Scientist: The target is a 2Fe-2S ferredoxin from Alteromonadaceae.

Target sequence: MTIIKYVDAENNVTEVEAETGESIMSLAVNNMVDGIVGECGGAQACATCHCYLDNKYAKHFSEMSEMEEAMLESAPQRTETSRLSCQLMLKDDTPDIEVSLPSSQY

Starting nanobody: QVQLQESGGGLVEAGGSLRLSCLGSGLVSSLFMMGWFRQAPGKEREFVASISIADGATNYADSVKGRFTISRDNAKNTVYLQMSSLKPEDTAVYYCAFSRIGDRKVWGQGTQVTVSS

Predicted structure:
């Protein structure tokens, strides 16, 4: 059983059991986790699913595409670890993952 | 200000059914998910079911799949939880919640559901 931890800017942790085939964004939205919106539904037409993924987890997910990078340019509080959570797809062999959330998606 | 009012809780025997309702008032157009959580005594509040305002897509906790159905009234800011095949472990305070863009969820005050064996 894989657990995804969402850590908000105040260090509150929400844990959700992962579902293979969901993105980290869709899992959060479906379980009503605060701090992730995904207004475009994962179409890479917004940056409201912004999260921070520590480099130690990066190998478990696809590398950032040019489209993802372009959308992240509009994300407030972008850092080197920034990703769009809609691009972080969960697989059967994905280990427990922790992502941090920015204080605002706008 | 957004306010949520739950109703429909009560006492029911195992195997029975209940329908919970949640009416939202004073709502802001930034709402995008509506749902139900529950909290049993001495336990943390847990997710039960959600429904998307935009397209009506639903999601359920594994413990309630096949027994509970979330729905909404297209003409109102009202969300329902039809609970069937109820078990004693479903005993909890059930909370309605609405997700908002740019802010934390809005919570109702809760309605007690008690399932006797």
């Amino acid at each position: 059983m894989t657990i995804i931890k969402y850590v908000d800017a105040e260090n509150n942790v929400t844990e959700v059991e992962a579902e293979t085939g969901e993105s980290i964004m869709s899992l959060a939205v479906n379980n009503m986790v605060d701090g992730i919106v995904g207004e475009c539904g994962g179409a890479q037409a917004c940056a409201t699913c912004h999260c921070y993924l520590d480099n130690k987890y990066a190998k478990h997910f696809s590398e950032m595409s040019e489209m993802e990078e372009a959308m992240l340019e509009s994300a407030p509080q972008r850092t080197e670890t920034s990703r769009l959570s809609c691009q972080l797809m969960l697989k059967d062999d994905t280990p427990d993952i922790e992502v941090s959330l920015p204080s605002s998606q706008y | 200000q957004v306010q949520l009012q739950e109703s429909g809780g009560g006492l029911v025997e195992a195997g029975g059914s209940l329908r919970l309702s949640c009416l939202g008032s004073g709502l802001v157009s930034s709402l995008f998910m509506m749902g139900w959580f529950r909290q049993a005594p001495g336990k943390e509040r847990e997710f039960v079911a959600s429904i998307s305002i935009a397209d009506g897509a639903t999601n359920y906790a594994d413990s309630v799949k096949g027994r509970f159905t979330i729905s909404r009234d297209n003409a109102k800011n009202t969300v329902y939880l039809q609970m069937s095949s109820l078990k004693p472990e479903d005993t909890a305070v059930y909370y309605c919640a609405f997700s908002r863009i740019g802010d934390r969820k809005v919570w109702g005050q809760g309605t007690q559901v008690t399932v006797s064996s």

Colleague: All structures and binding effects here are computed, not measured in a laboratory.

Scientist: Take N to H at binder position 59 in CDR2, numbering sequentially. Is that design a stronger binder?

Colleague: Yes, it is predicted to be stronger. Asparagine packs on target N30 and hydrogen-bonds to its backbone. Histidine keeps only the packing, so the contacts don't explain the gain, though its flat ring may fit better. This design becomes the parent.

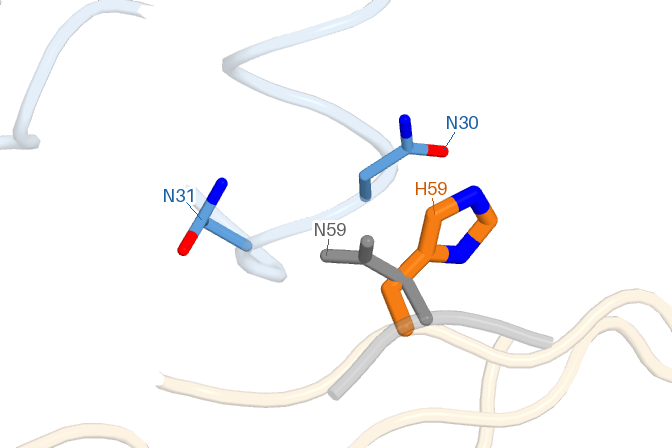
N to H at position 59 near target N30 and N31, with the old side chain gray, the new one orange and target residues blue. The close-ups each come from a single predicted structure, whose polar contacts are dashed; the text counts only contacts that most of the models share.

Scientist: Does F to L at position 32, in CDR1, bind more tightly than the parent?

Colleague: No, predicted binding is weaker. Phenylalanine rests on target V37, which the smaller leucine hardly reaches, and binder F47 loses contact with target M32. The broad ring probably covers this hydrophobic spot better.

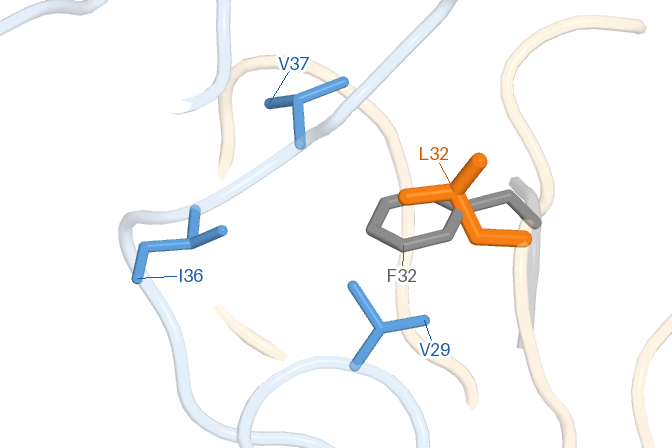
F to L at position 32, with target V29, I36 and V37.

Scientist: Is A to I at position 97, in CDR3, an upgrade or a downgrade?

Colleague: A large predicted downgrade, with no reliable binding pose. Alanine just grazes target M32, and there may be no room for a branched side chain.

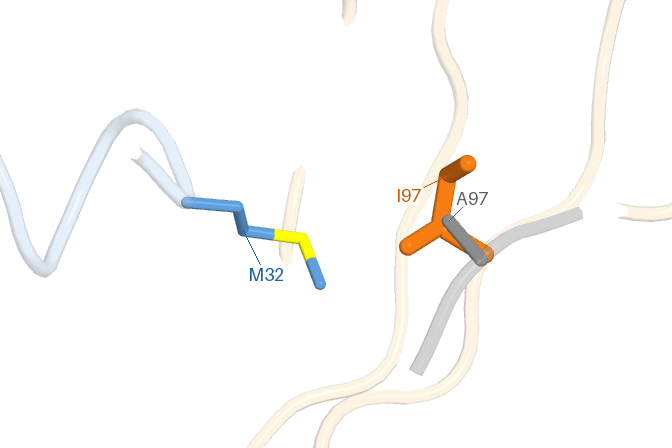
A to I at position 97, with target M32.

Scientist: Next door, does F to G at position 98 make a stronger binder?

Colleague: No, it is expected to bind about as well. Both residues scarcely meet target M32, so the ring seems to add little at the interface. The parent keeps phenylalanine.

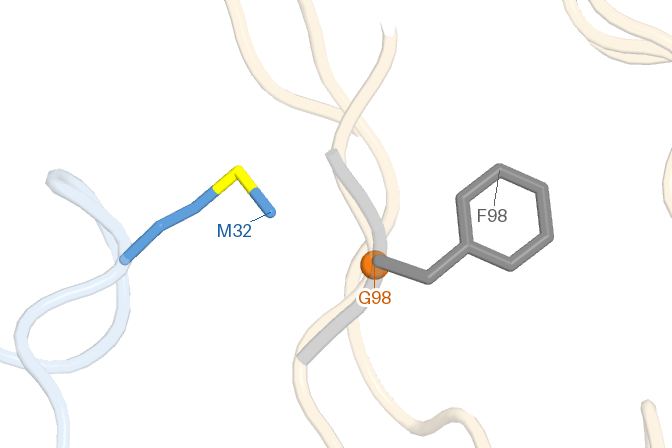
F to G at position 98, with target M32.

Scientist: Does H to L at position 59 tighten binding?

Colleague: No, predicted binding is far weaker. Histidine lies against target N30, while leucine yields no trustworthy pose. Both asparagine and histidine can hydrogen-bond, so this polar patch may suit a pure hydrocarbon poorly.

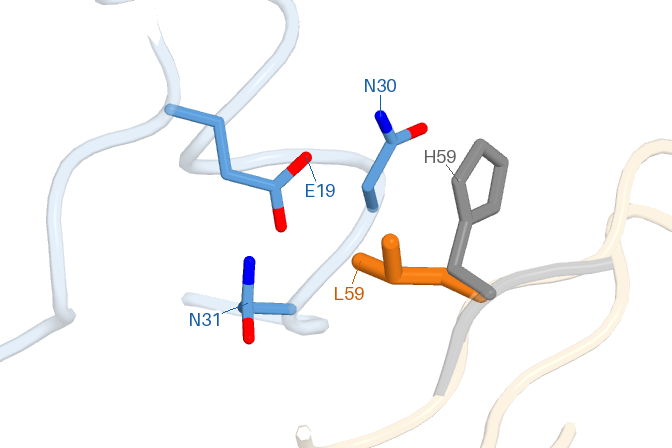
H to L at position 59, laid onto the parent's pose, with target E19, N30 and N31.

Scientist: Upgrade or downgrade for S to N at position 50, in CDR2?

Colleague: A steep predicted downgrade, and the placement becomes uncertain. Serine hydrogen-bonds to the backbone of target N30 and packs against target M32. Asparagine is also polar, but probably too long for that space.

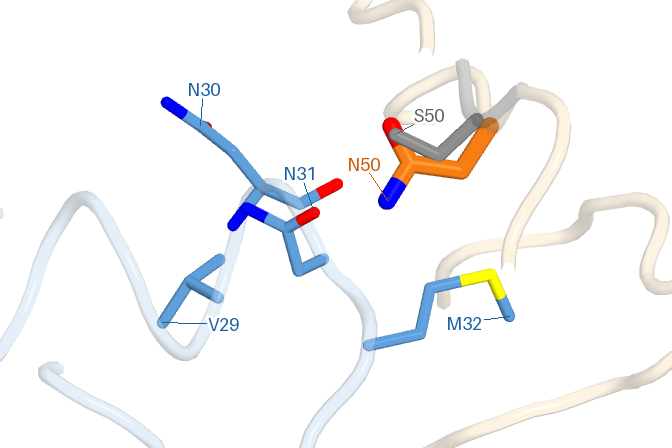
S to N at position 50, laid onto the parent's pose, with target V29, N30, N31 and M32.

Scientist: Is the design with M to L at position 34, in CDR1, stronger?

Colleague: No, computed binding is about level. One hydrophobic residue replaces another, and both only brush target M32. The parent stays.

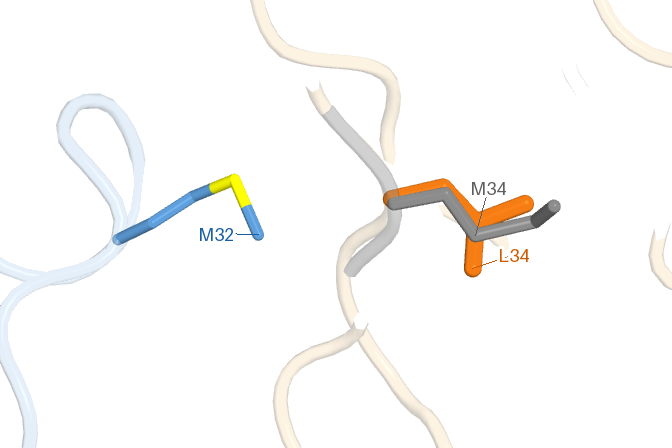
M to L at position 34, with target M32.

Scientist: Does F to R at position 98 bind more tightly?

Colleague: No, it is modelled as weaker. Arginine makes as little contact with target M32 as phenylalanine, and binder F47 comes off that methionine. Since glycine is tolerated, I suspect the added charged group more than the missing ring.

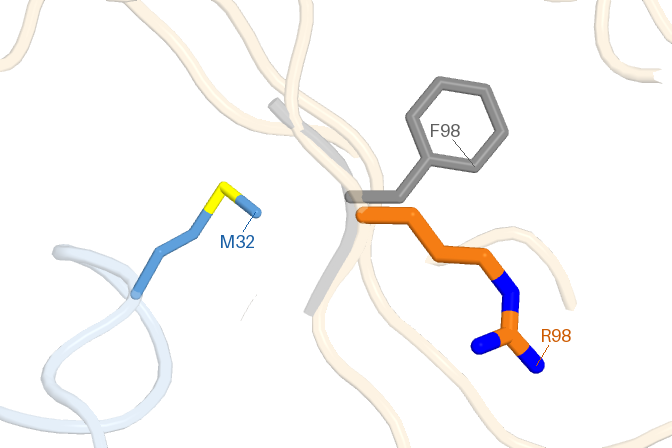
F to R at position 98, with target M32.

Scientist: Which way does G to F at position 35, in CDR1, go?

Colleague: It is a major predicted downgrade, without a dependable pose. Glycine sits at the edge of contact with target M32, and a ring would plausibly fill space that the methionine needs.

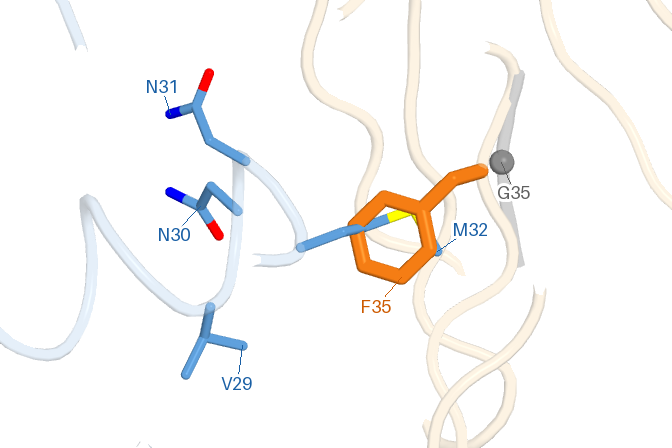
G to F at position 35, laid onto the parent's pose, with target V29, N30, N31 and M32.

Scientist: Does D to Y at position 103, in CDR3, strengthen binding?

Colleague: No, the prediction is a weaker binder. Neither residue does more than skim target D34, so the contacts offer no explanation.

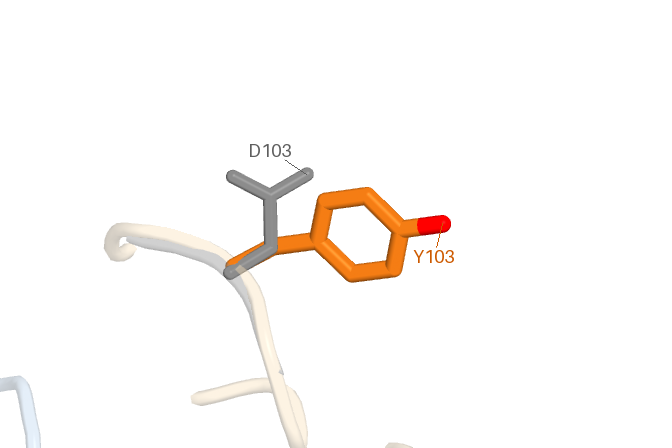
D to Y at position 103, with no target residue close enough to draw.

Scientist: Does A to H at position 97 give a tighter grip than the parent's?

Colleague: No, expected binding is much weaker, and no convincing pose emerges. Polar histidine fares like hydrophobic isoleucine, suggesting that size is the problem where alanine borders target M32.

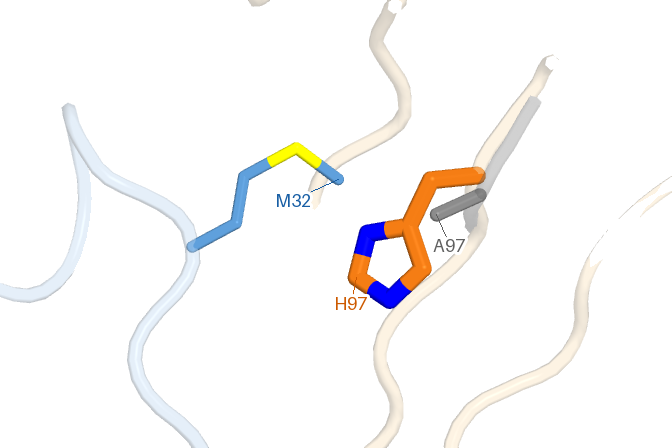
A to H at position 97, with target M32.

Scientist: Is R to I at position 104, in CDR3, an upgrade or a downgrade?

Colleague: A large predicted downgrade, leaving the pose in doubt. In the parent, arginine forms a salt bridge with target E10 and packs on target D34. Isoleucine has neither the reach nor the charge these acids probably favor.

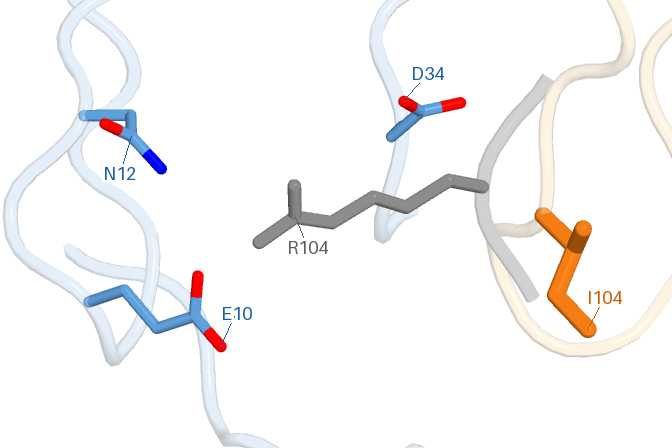
R to I at position 104, laid onto the parent's pose, with target E10, N12 and D34.

Scientist: Is F to Y at position 98 a stronger binder?

Colleague: No, it is predicted to be far weaker. Contact with target M32 stays marginal, and binder F47 again loses its packing there. The contacts don't account for so large a drop; perhaps the added hydroxyl, like arginine's polar tip, fits badly within the binder.

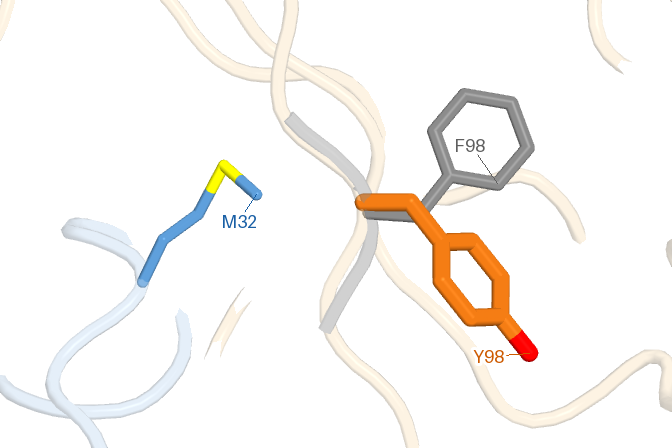
F to Y at position 98, with target M32.

Scientist: Does K to L at position 105, in CDR3, bind more tightly?

Colleague: No, computed binding falls sharply, with no credible pose. Lysine packs on target M32, hydrogen-bonds to its backbone and forms a salt bridge with target D34, which its own backbone also hydrogen-bonds to. Leucine lacks the charged amine, probably the crucial loss.

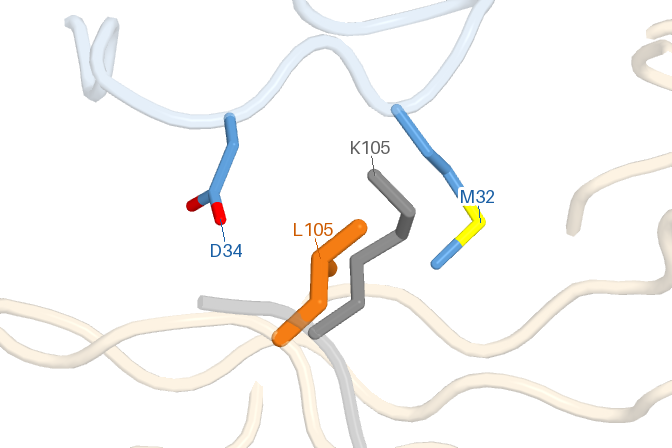
K to L at position 105, with target M32 and D34.

Scientist: Upgrade or downgrade for D to E at position 103?

Colleague: Neither; a sideways move in the prediction, so aspartate stays. Both acids remain on the fringe of target D34. Given the tyrosine result, keeping the charge or avoiding a ring may matter to the loop itself.

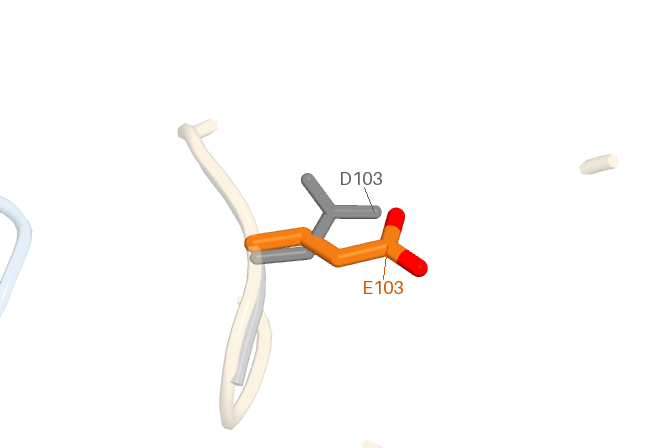
D to E at position 103, with no target residue close enough to draw.

Scientist: Does S to D at position 99, in CDR3, make a stronger binder?

Colleague: No, a weaker one is predicted. Aspartate packs on target M32, which serine only grazes, but brings negative charge near target D34. Binder R104 stops packing on D34, and binder K105 loses its packing on M32 and its backbone hydrogen bond to D34. Repulsion plausibly unsettles the loop.

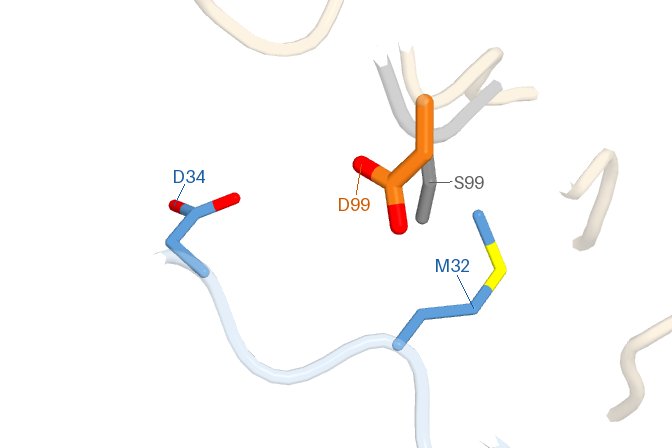
S to D at position 99, with target M32 and D34.

Scientist: Does M to E at position 34 tighten binding?

Colleague: No, predicted binding is essentially unchanged, and the parent stands. Glutamate, like methionine, hardly meets target M32. Binder F47 comes off M32 and binder R104 off target D34, so those losses alone may not explain the earlier drops.

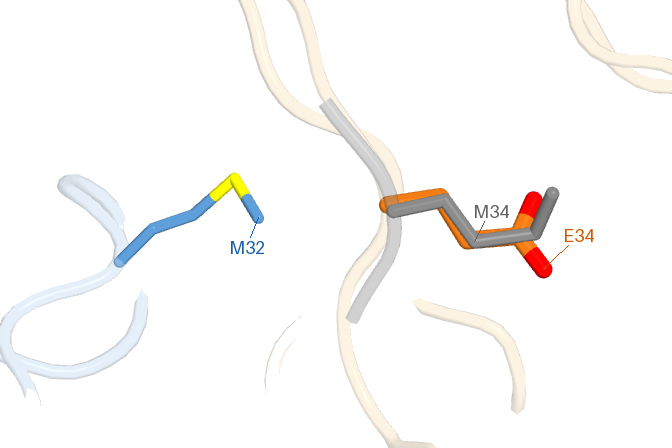
M to E at position 34, with target M32.

Scientist: Is I to K at position 101, in CDR3, an upgrade or a downgrade?

Colleague: A large predicted upgrade. Isoleucine packs on target V37 and Y106; lysine keeps both and adds target E39. Its long hydrocarbon stem probably preserves the packing while its positive tip suits the nearby acid, although no salt bridge is modelled. This becomes the parent.

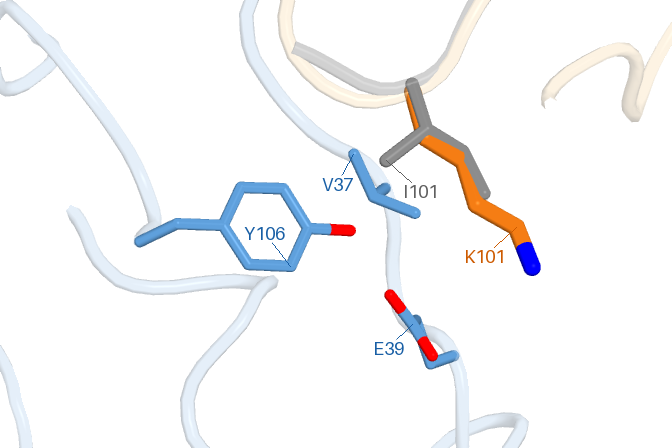
I to K at position 101, with target V37, E39 and Y106.

Scientist: Is the design with F to N at position 32 stronger?

Colleague: No, it is expected to be much weaker. The packing on target V37 disappears, asparagine merely brushes target V29, and binder K101 loses target E39 and Y106. As with leucine, a smaller residue seems a poor substitute for the ring, which may also help position the CDR3 loop.

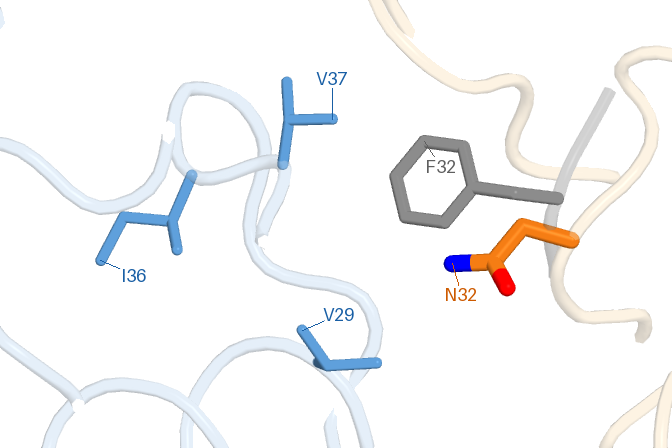
F to N at position 32, with target V29, I36 and V37.

Scientist: Which design comes out best overall?

Colleague: The one carrying N to H at position 59 and I to K at position 101. It is predicted to bind far better than the starting nanobody, with a confidently modelled interface in which binder H59 also hydrogen-bonds to target E19.

Its sequence: QVQLQESGGGLVEAGGSLRLSCLGSGLVSSLFMMGWFRQAPGKEREFVASISIADGATHYADSVKGRFTISRDNAKNTVYLQMSSLKPEDTAVYYCAFSRKGDRKVWGQGTQVTVSS

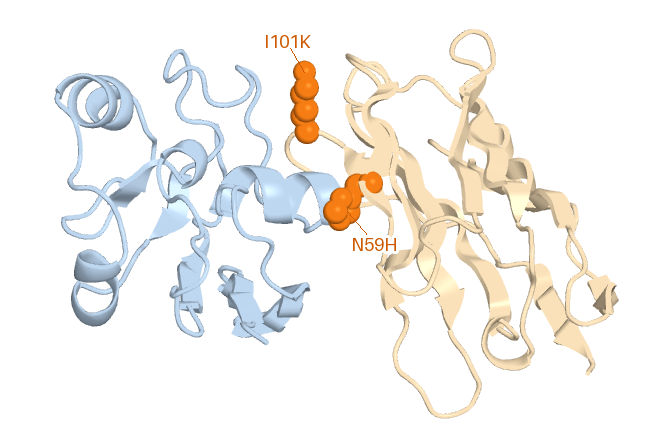
The whole final complex, with the target pale blue, the binder pale orange and the changed side chains as orange spheres.

Scientist: So what does this target want from a binder?

Colleague: The predictions favor close packing around target M32, supplied by binder M33, F37, S50 and K105, and an aromatic ring at binder position 32 against target V37. Near target N30, they favor a small serine at binder position 50 to bond with the backbone, and histidine at 59. The target's acids are best met by long, positive CDR3 side chains: K101 by target E39, R104 by target E10 and K105 by target D34.

They disfavor bulk at binder positions 35 and 97, an acid at 99, leucine at 59, and hydrophobic replacements at 104 or 105. Binder position 34 tolerates leucine or glutamate, 98 tolerates glycine but not arginine or tyrosine, and 103 is best left acidic. Even a position that hardly contacts the target can be costly to enlarge.